Designing a minibinder for an Mth938-like domain protein

A strand glutamate, flanked by nonpolar side chains, marks the middle of this site on the target, an Mth938-like domain-containing protein from Sphingomonadaceae. The binder was a helical protein of 93 residues.

Target: MKDDVFPDGLLLSPVRALAWADAPGVDALTVAALGDLFATESRPEFLLLGTGAGLRQPPRAFVRAVEALGIGVEAMDSRAAARAWGVLRAEDRQIVAALLPL

Starting binder: SKELEELKKRWEKAFRQFEEDEDLREIKREIEEVKSLEEAKKLHEMLAERYEEMRERAIENGKESDIEDLRKRNLVWQFIRYFGKRIRAEEAQ

Structure prediction before any mutation:
């Protein structure tokens, strides 16, 4: 119930959590769809990408575009991504996450 | 070569967490054999390919969300970015 605040998906940074309005399907991912997620104080180490209920590979072009910004990409299902986010943020890692809805 | 020696030492310190890992052992050997900027550029390109292979294997083995495997992959990625930054700095001189 309380986690339903962001039913459309979620964009996470060290300083905020935002609903991911109009999140595309995995096959249509672009850097533009992430808005200003990467506009962090320091460059994120990597993007945790939650691809929904199960792992789906993001497009190669999307991964390359994010890597060109100096940011790694690690894809997994959205529940796994949320769990990894919690663990890694507790370690104060400078990361961001984009979680597609289940 | 002083930047290159510092890079090798930083990689060696990071490697201790994963000293029994076959992927990282191979990468460490290749870094230790680098003697020039041109070799460093080639290794940097090869490391990017190796990192992609590591991600693909993690998915194949169901380890994409395993935290220790994720820490290992991120360590390699961060080193690739650090390596690239040092290469660009040396080219600018």
């Amino acid at each position: 119930m309380k986690d339903d605040v962001f039913p459309d998906g979620l964009l996470l940074s060290p300083v905020r959590a935002l609903a991911w309005a109009d999140a595309p399907g995995v096959d249509a991912l672009t850097v533009a769809a992430l808005g200003d997620l990467f506009a962090t104080e320091s460059r994120p180490e990597f993007l945790l990408l939650g691809t929904g209920a199960g792992l789906r590979q993001p497009p190669r072009a999307f991964v390359r575009a994010v890597e060109a910004l100096g940011i790694g990409v690690e894809a997994m299902d959205s529940r796994a991504a949320a769990r990894a986010w919690g663990v890694l943020r507790a370690e104060d890692r400078q990361i961001v996450a984009a979680l597609l809805p289940l | 070569s002083k930047e290159l020696e510092e890079l090798k030492k930083r990689w060696e310190k990071a490697f201790r967490q994963f000293e029994e890992d076959e992927d990282l052992r191979e990468i460490k050997r290749e870094i230790e054999e680098v003697k020039s900027l041109e070799e460093a550029k080639k290794l940097h390109e090869m490391l990017a390919e190796r990192y992609e292979e590591m991600r693909e294997r993690a998915i194949e083995n169901g380890k994409e969300s395993d935290i220790e495997d994720l820490r290992k992959r991120n360590l390699v990625w961060q080193f690739i970015r650090y390596f690239g930054k040092r290469i660009r700095a040396e080219e600018a001189q």

That glutamate is the target's E74. At the start, binder Y51 on helix 3 hydrogen-bonded to it, and R73 on helix 4 formed a salt bridge with it. Binder I67 and L70 covered nonpolar surface nearby, while W77 lay against target residues 70 to 72. All structures and outcomes here were computed, and none was confirmed by experiment.

1. The candidate combined Y to P at position 51, E to P at 52, L to Y at 70 and R to K at 71. The predicted verdict was a large loss. No reliable pose emerged. Adjacent prolines probably disrupted helix 3, besides removing the bonds to target E74 and R60.

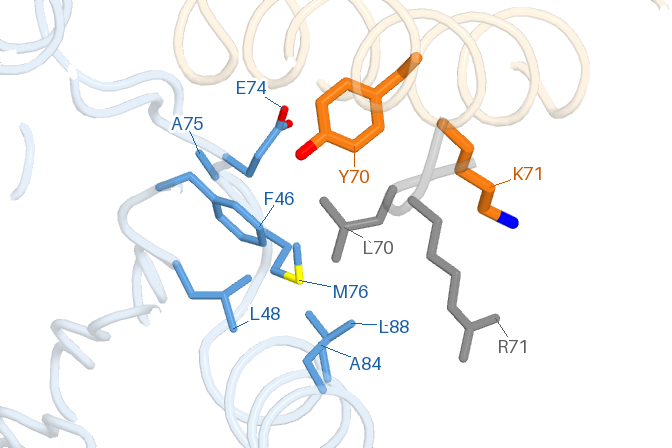
The edits at 70 and 71 on the earlier pose near target F46, E74 and L88, with old side chains gray, new ones orange and target residues blue. Each close-up shows one of several predicted models, with close polar atoms joined by dashes; only those that persist from model to model count as bonds in the text.

2. For Y to F at position 51, R to Y at 55, E to R at 64 and L to K at 70, the call was that predicted binding went down. The binder docked differently: F51 and Y55 left target E74 for the helix bearing V87, R64 bonded to the target's A90 backbone, and K70 found no lasting partner. Losing the tyrosine hydroxyl and arginine charge may have released the original pose.

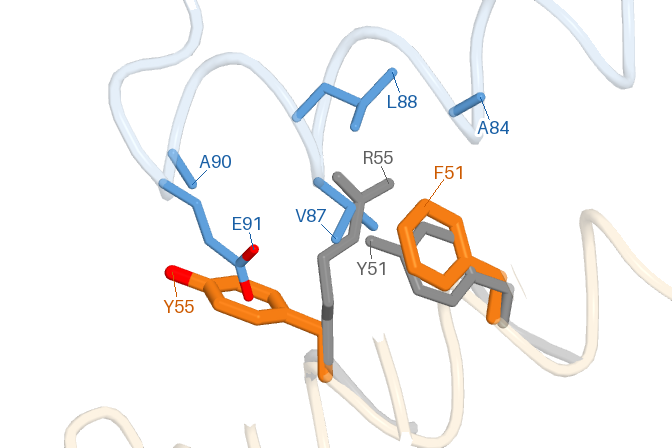
The edits at 51 and 55 near target A84, V87 and A90, with the old binder laid onto the new pose.

3. I'd call Y to Q at position 51 with R to K at 73 a heavy loser for predicted binding. The complex could not be modelled with confidence. Both edits kept polar chemistry but shortened a partner of target E74, so reach and geometry may matter there.

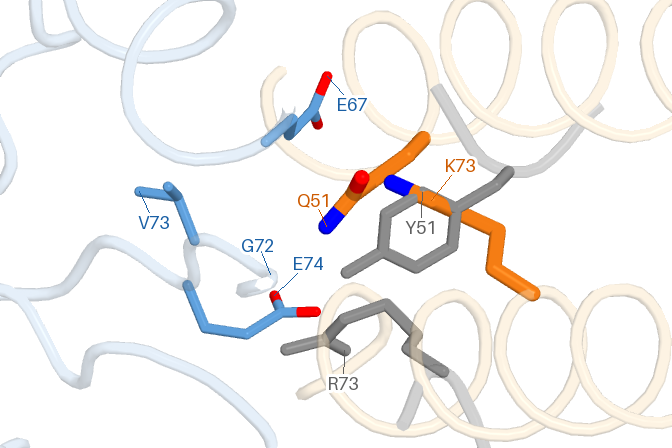
The edits at 51 and 73 on the earlier pose, beside target V73 and E74.

4. With Y to N at position 51, E to L at 64, R to I at 73 and Q to R at 78, predicted binding worsened sharply. No dependable pose remained. Isoleucine cannot form a salt bridge and asparagine is much shorter than tyrosine, so target E74 was plausibly left unsatisfied.

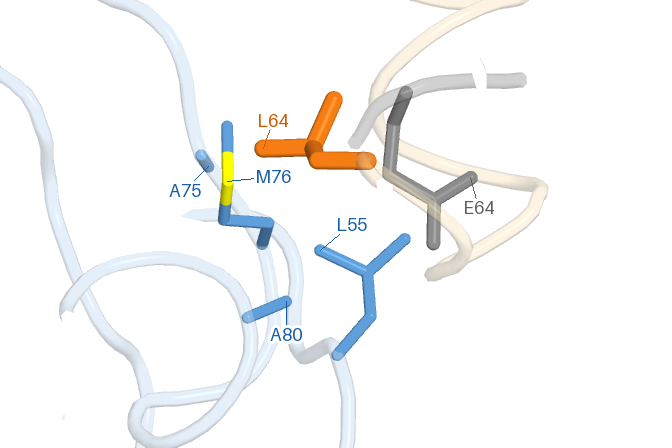
E to L at position 64 on the earlier pose, near target L55 and M76.

5. Next came S to V at position 65 and R to Y at 71. The computed verdict was a large loss. Loop residue V65 added target A80 to its M76 contact, and Y71 traded the salt bridge with target E91 for a hydrogen bond and packing. Elsewhere, however, binder Y51 lost its bond to E74 and R55 its bridge to E67, which may have outweighed the local additions.

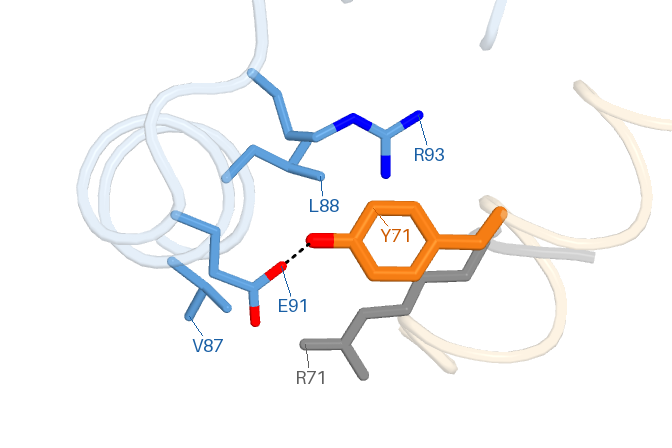
R to Y at position 71, beside target L88, E91 and R93.

6. The call for Y to L at position 51, R to A at 55, E to Q at 64 and R to N at 73 was that predicted binding fell steeply. The binder had no convincing placement. I suspect the cause was stripping both polar partners from target E74 along with the bridge to E67.

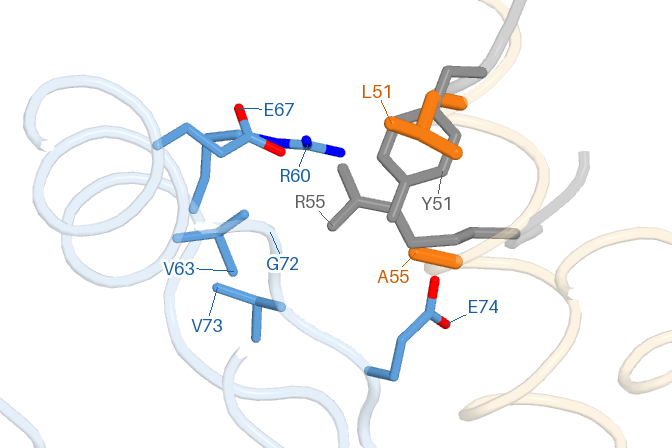
The edits at 51 and 55 on the earlier pose, near target E67, V73 and E74.

7. I'd call E to Q at position 64 with R to K at 81 neutral for predicted binding. Q64 kept target L55 but lost M76. K81 shed the arginine's close approach to the like-charged target R43 and bonded to the G70 backbone. These small changes may have cancelled, and the starting design remained the running best.

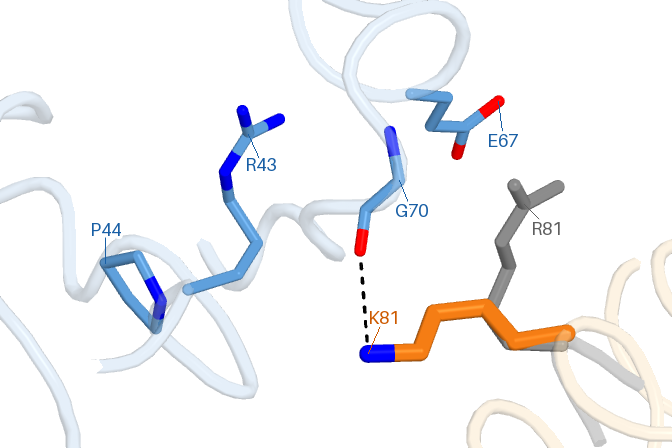
R to K at position 81, near target R43 and G70.

8. With R to H at position 71 and N to I at 74, predicted binding improved. H71 hydrogen-bonded to target E91 instead of forming a salt bridge, and no longer put a positive charge beside R93. I74 gave up a bond to target E45 and packed against F46 and L88, while binder L70 lost touch with F46. Isoleucine plausibly suited that greasy patch better than asparagine. Both edits entered the running best.

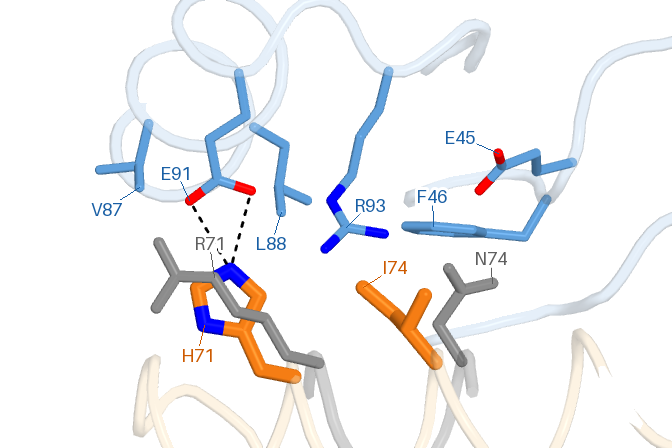
The edits at 71 and 74, among target F46, L88, E91 and R93.

9. This candidate carried Y to M at position 51, I to E at 67, H to Y at 71 and I to W at 74. The predicted verdict was a large loss, with no trustworthy pose. A carboxylate is a poor match for target A84 and V87, where I67 had sat. Tryptophan may also have crowded target F46, and methionine lacked the hydroxyl for E74.

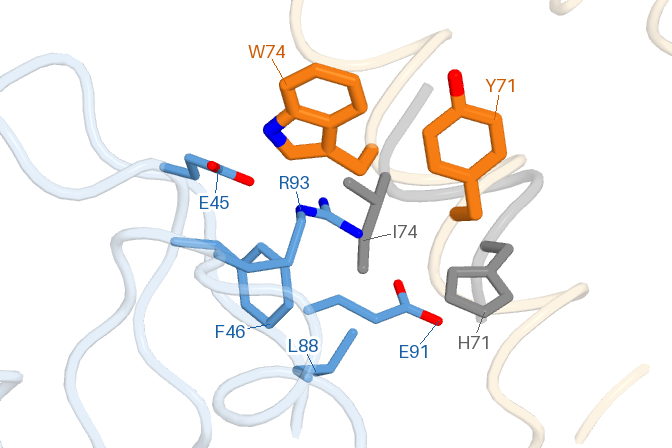
The edits at 71 and 74, near target F46, L88 and E91.

10. For H to Q at position 71 and R to N at 73, the call was a steep drop in predicted binding. The docking became uncertain. Glutamine could in principle still bond to target E91, so I lean toward blaming the loss of R73's bridge to E74.

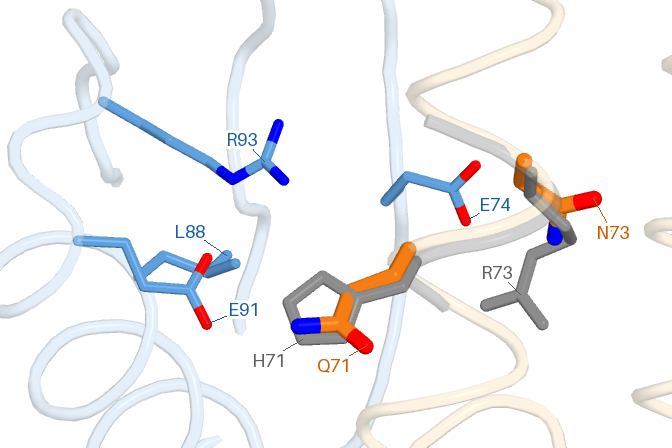
The edits at 71 and 73 on the earlier pose, near target E74 and E91.

11. I'd call A to R at position 48, R to K at 55, F to V at 79 and K to E at 85 a winner for predicted binding. R48 took over the bridge to target E67, while K55 kept only the bond to the V73 backbone. E85 paired with target R43, and position 79 stayed clear of the interface. Recruiting 48 and 85, previously without steady contacts, probably helped, despite binder E52 now lying near the like-charged E67. All four edits joined the running best.

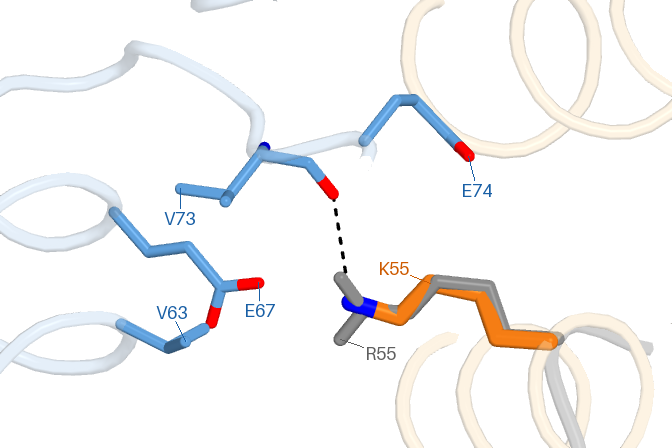
R to K at position 55, near target E67, V73 and E74.

12. With R to H at position 10, R to Y at 73, I to E at 74 and E to L at 85, predicted binding worsened greatly. No firm pose was found. The edits removed salt bridges to target E45, E74 and R43 and put a charge where F46 had been covered; any of these could have contributed.

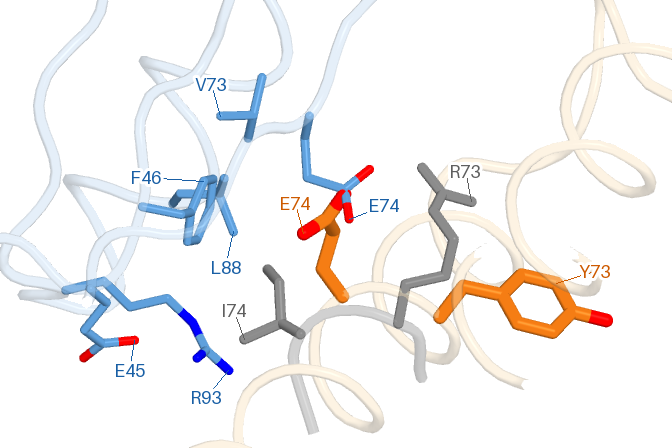
The edits at 73 and 74 on the earlier pose, near target F46 and E74.

13. Here the edits were E to N at position 3, Y to M at 51, S to Y at 65 and L to N at 70. The computed verdict was a large loss, without a credible pose. Position 3 had no steady contact to lose. Likelier causes were removing the hydroxyl and leucine beside target E74, or forcing a bulky ring against M76.

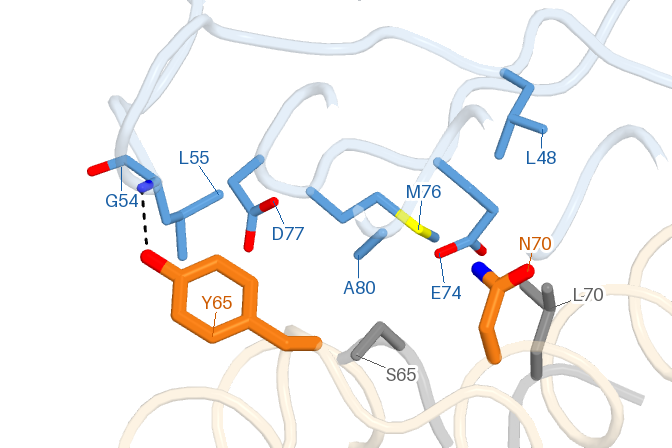
The edits at 65 and 70, near target L55, E74 and M76.

14. The call for E to A at position 64 and Q to L at 78 was that predicted binding stayed flat. A64 only grazed target L55, A75 and M76, while binder L70 picked up M76. L78 packed against target E45 in place of a hydrogen bond. Neither original side chain seemed essential, and the running best stood.

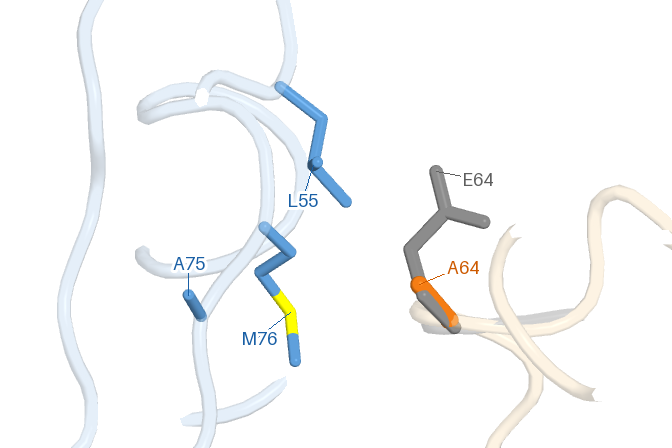
E to A at position 64, beside target L55, A75 and M76.

15. I'd call I to L at position 59, R to I at 73, I to V at 74 and Q to G at 78 a heavy loser for predicted binding. The pose was unresolved. The changes facing target L55 and F46 were conservative, so I suspect the missing bridge to E74, perhaps compounded by glycine loosening helix 4.

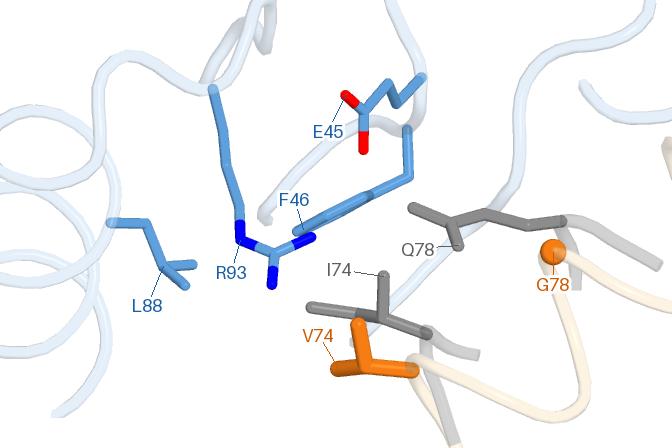
The edits at 74 and 78 on the earlier pose, near target E45 and F46.

16. With E to A at position 64 and H to R at 71, predicted binding held, and neither edit was kept. A64 again made only glancing contact. R71 regained both the bridge to target E91 and the unfavorable neighbor R93. This hints that I74 mattered more than H71 in candidate 8, though no candidate isolated it.

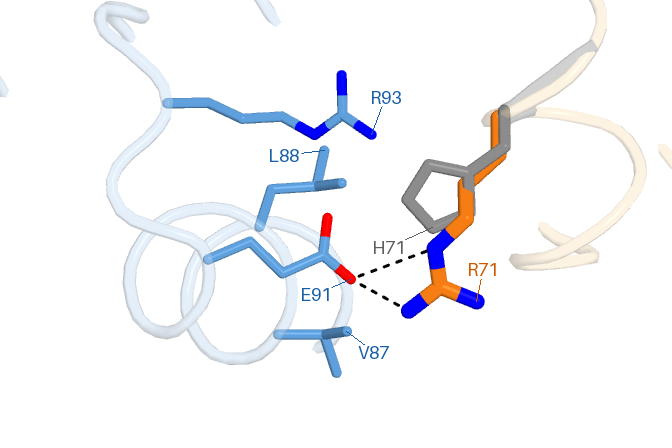
H to R at position 71, beside target E91 and R93.

17. The candidate paired R to E at position 48 with I to F at 67. The predicted verdict was a loss. E48 gave up the bridge to target E67, as expected for two acids, and F67 kept target V87 but lost A84. New packing by binder K55 and I59 apparently did not compensate.

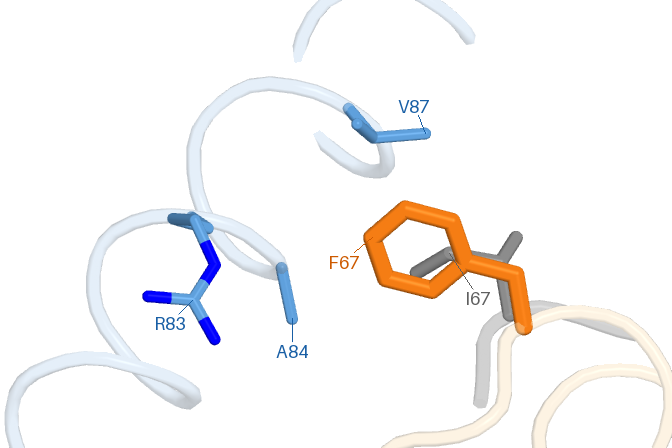
I to F at position 67, near target A84 and V87.

The overall best was candidate 11, which also carried the edits from candidate 8. It had a confidently modelled interface and better predicted binding than the start.

Final binder: SKELEELKKRWEKAFRQFEEDEDLREIKREIEEVKSLEEAKKLHEMLRERYEEMKERAIENGKESDIEDLHKRILVWQVIRYFGERIRAEEAQ

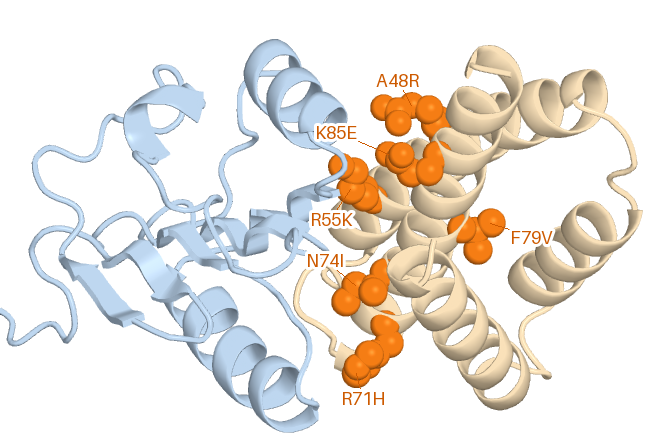
The final complex, with the target pale blue, the binder pale orange and side chains differing from the start as orange spheres.

The predictions favor keeping binder Y51 and R73 on target E74. Every candidate that changed either fared worse, although neither was changed alone. Around them, they favor aliphatic side chains: I67 against target A84 and V87, I74 against F46, and L70 alongside E74. Binder W77 also packed broadly but was never varied.

At the rim, the predictions favor complementary charges, with binder R48 facing target E67, E85 facing R43 and R10 facing E45. Position 55 can be arginine or lysine, bonding to the target's V73 backbone, and position 71 histidine or arginine, engaging E91. Positions 64, 78 and 81 tolerated some change. Judging from combined edits, I would avoid prolines in helix 3, acids at 48, 67 or 74, and large aromatics at 67, 70, 71 or 74.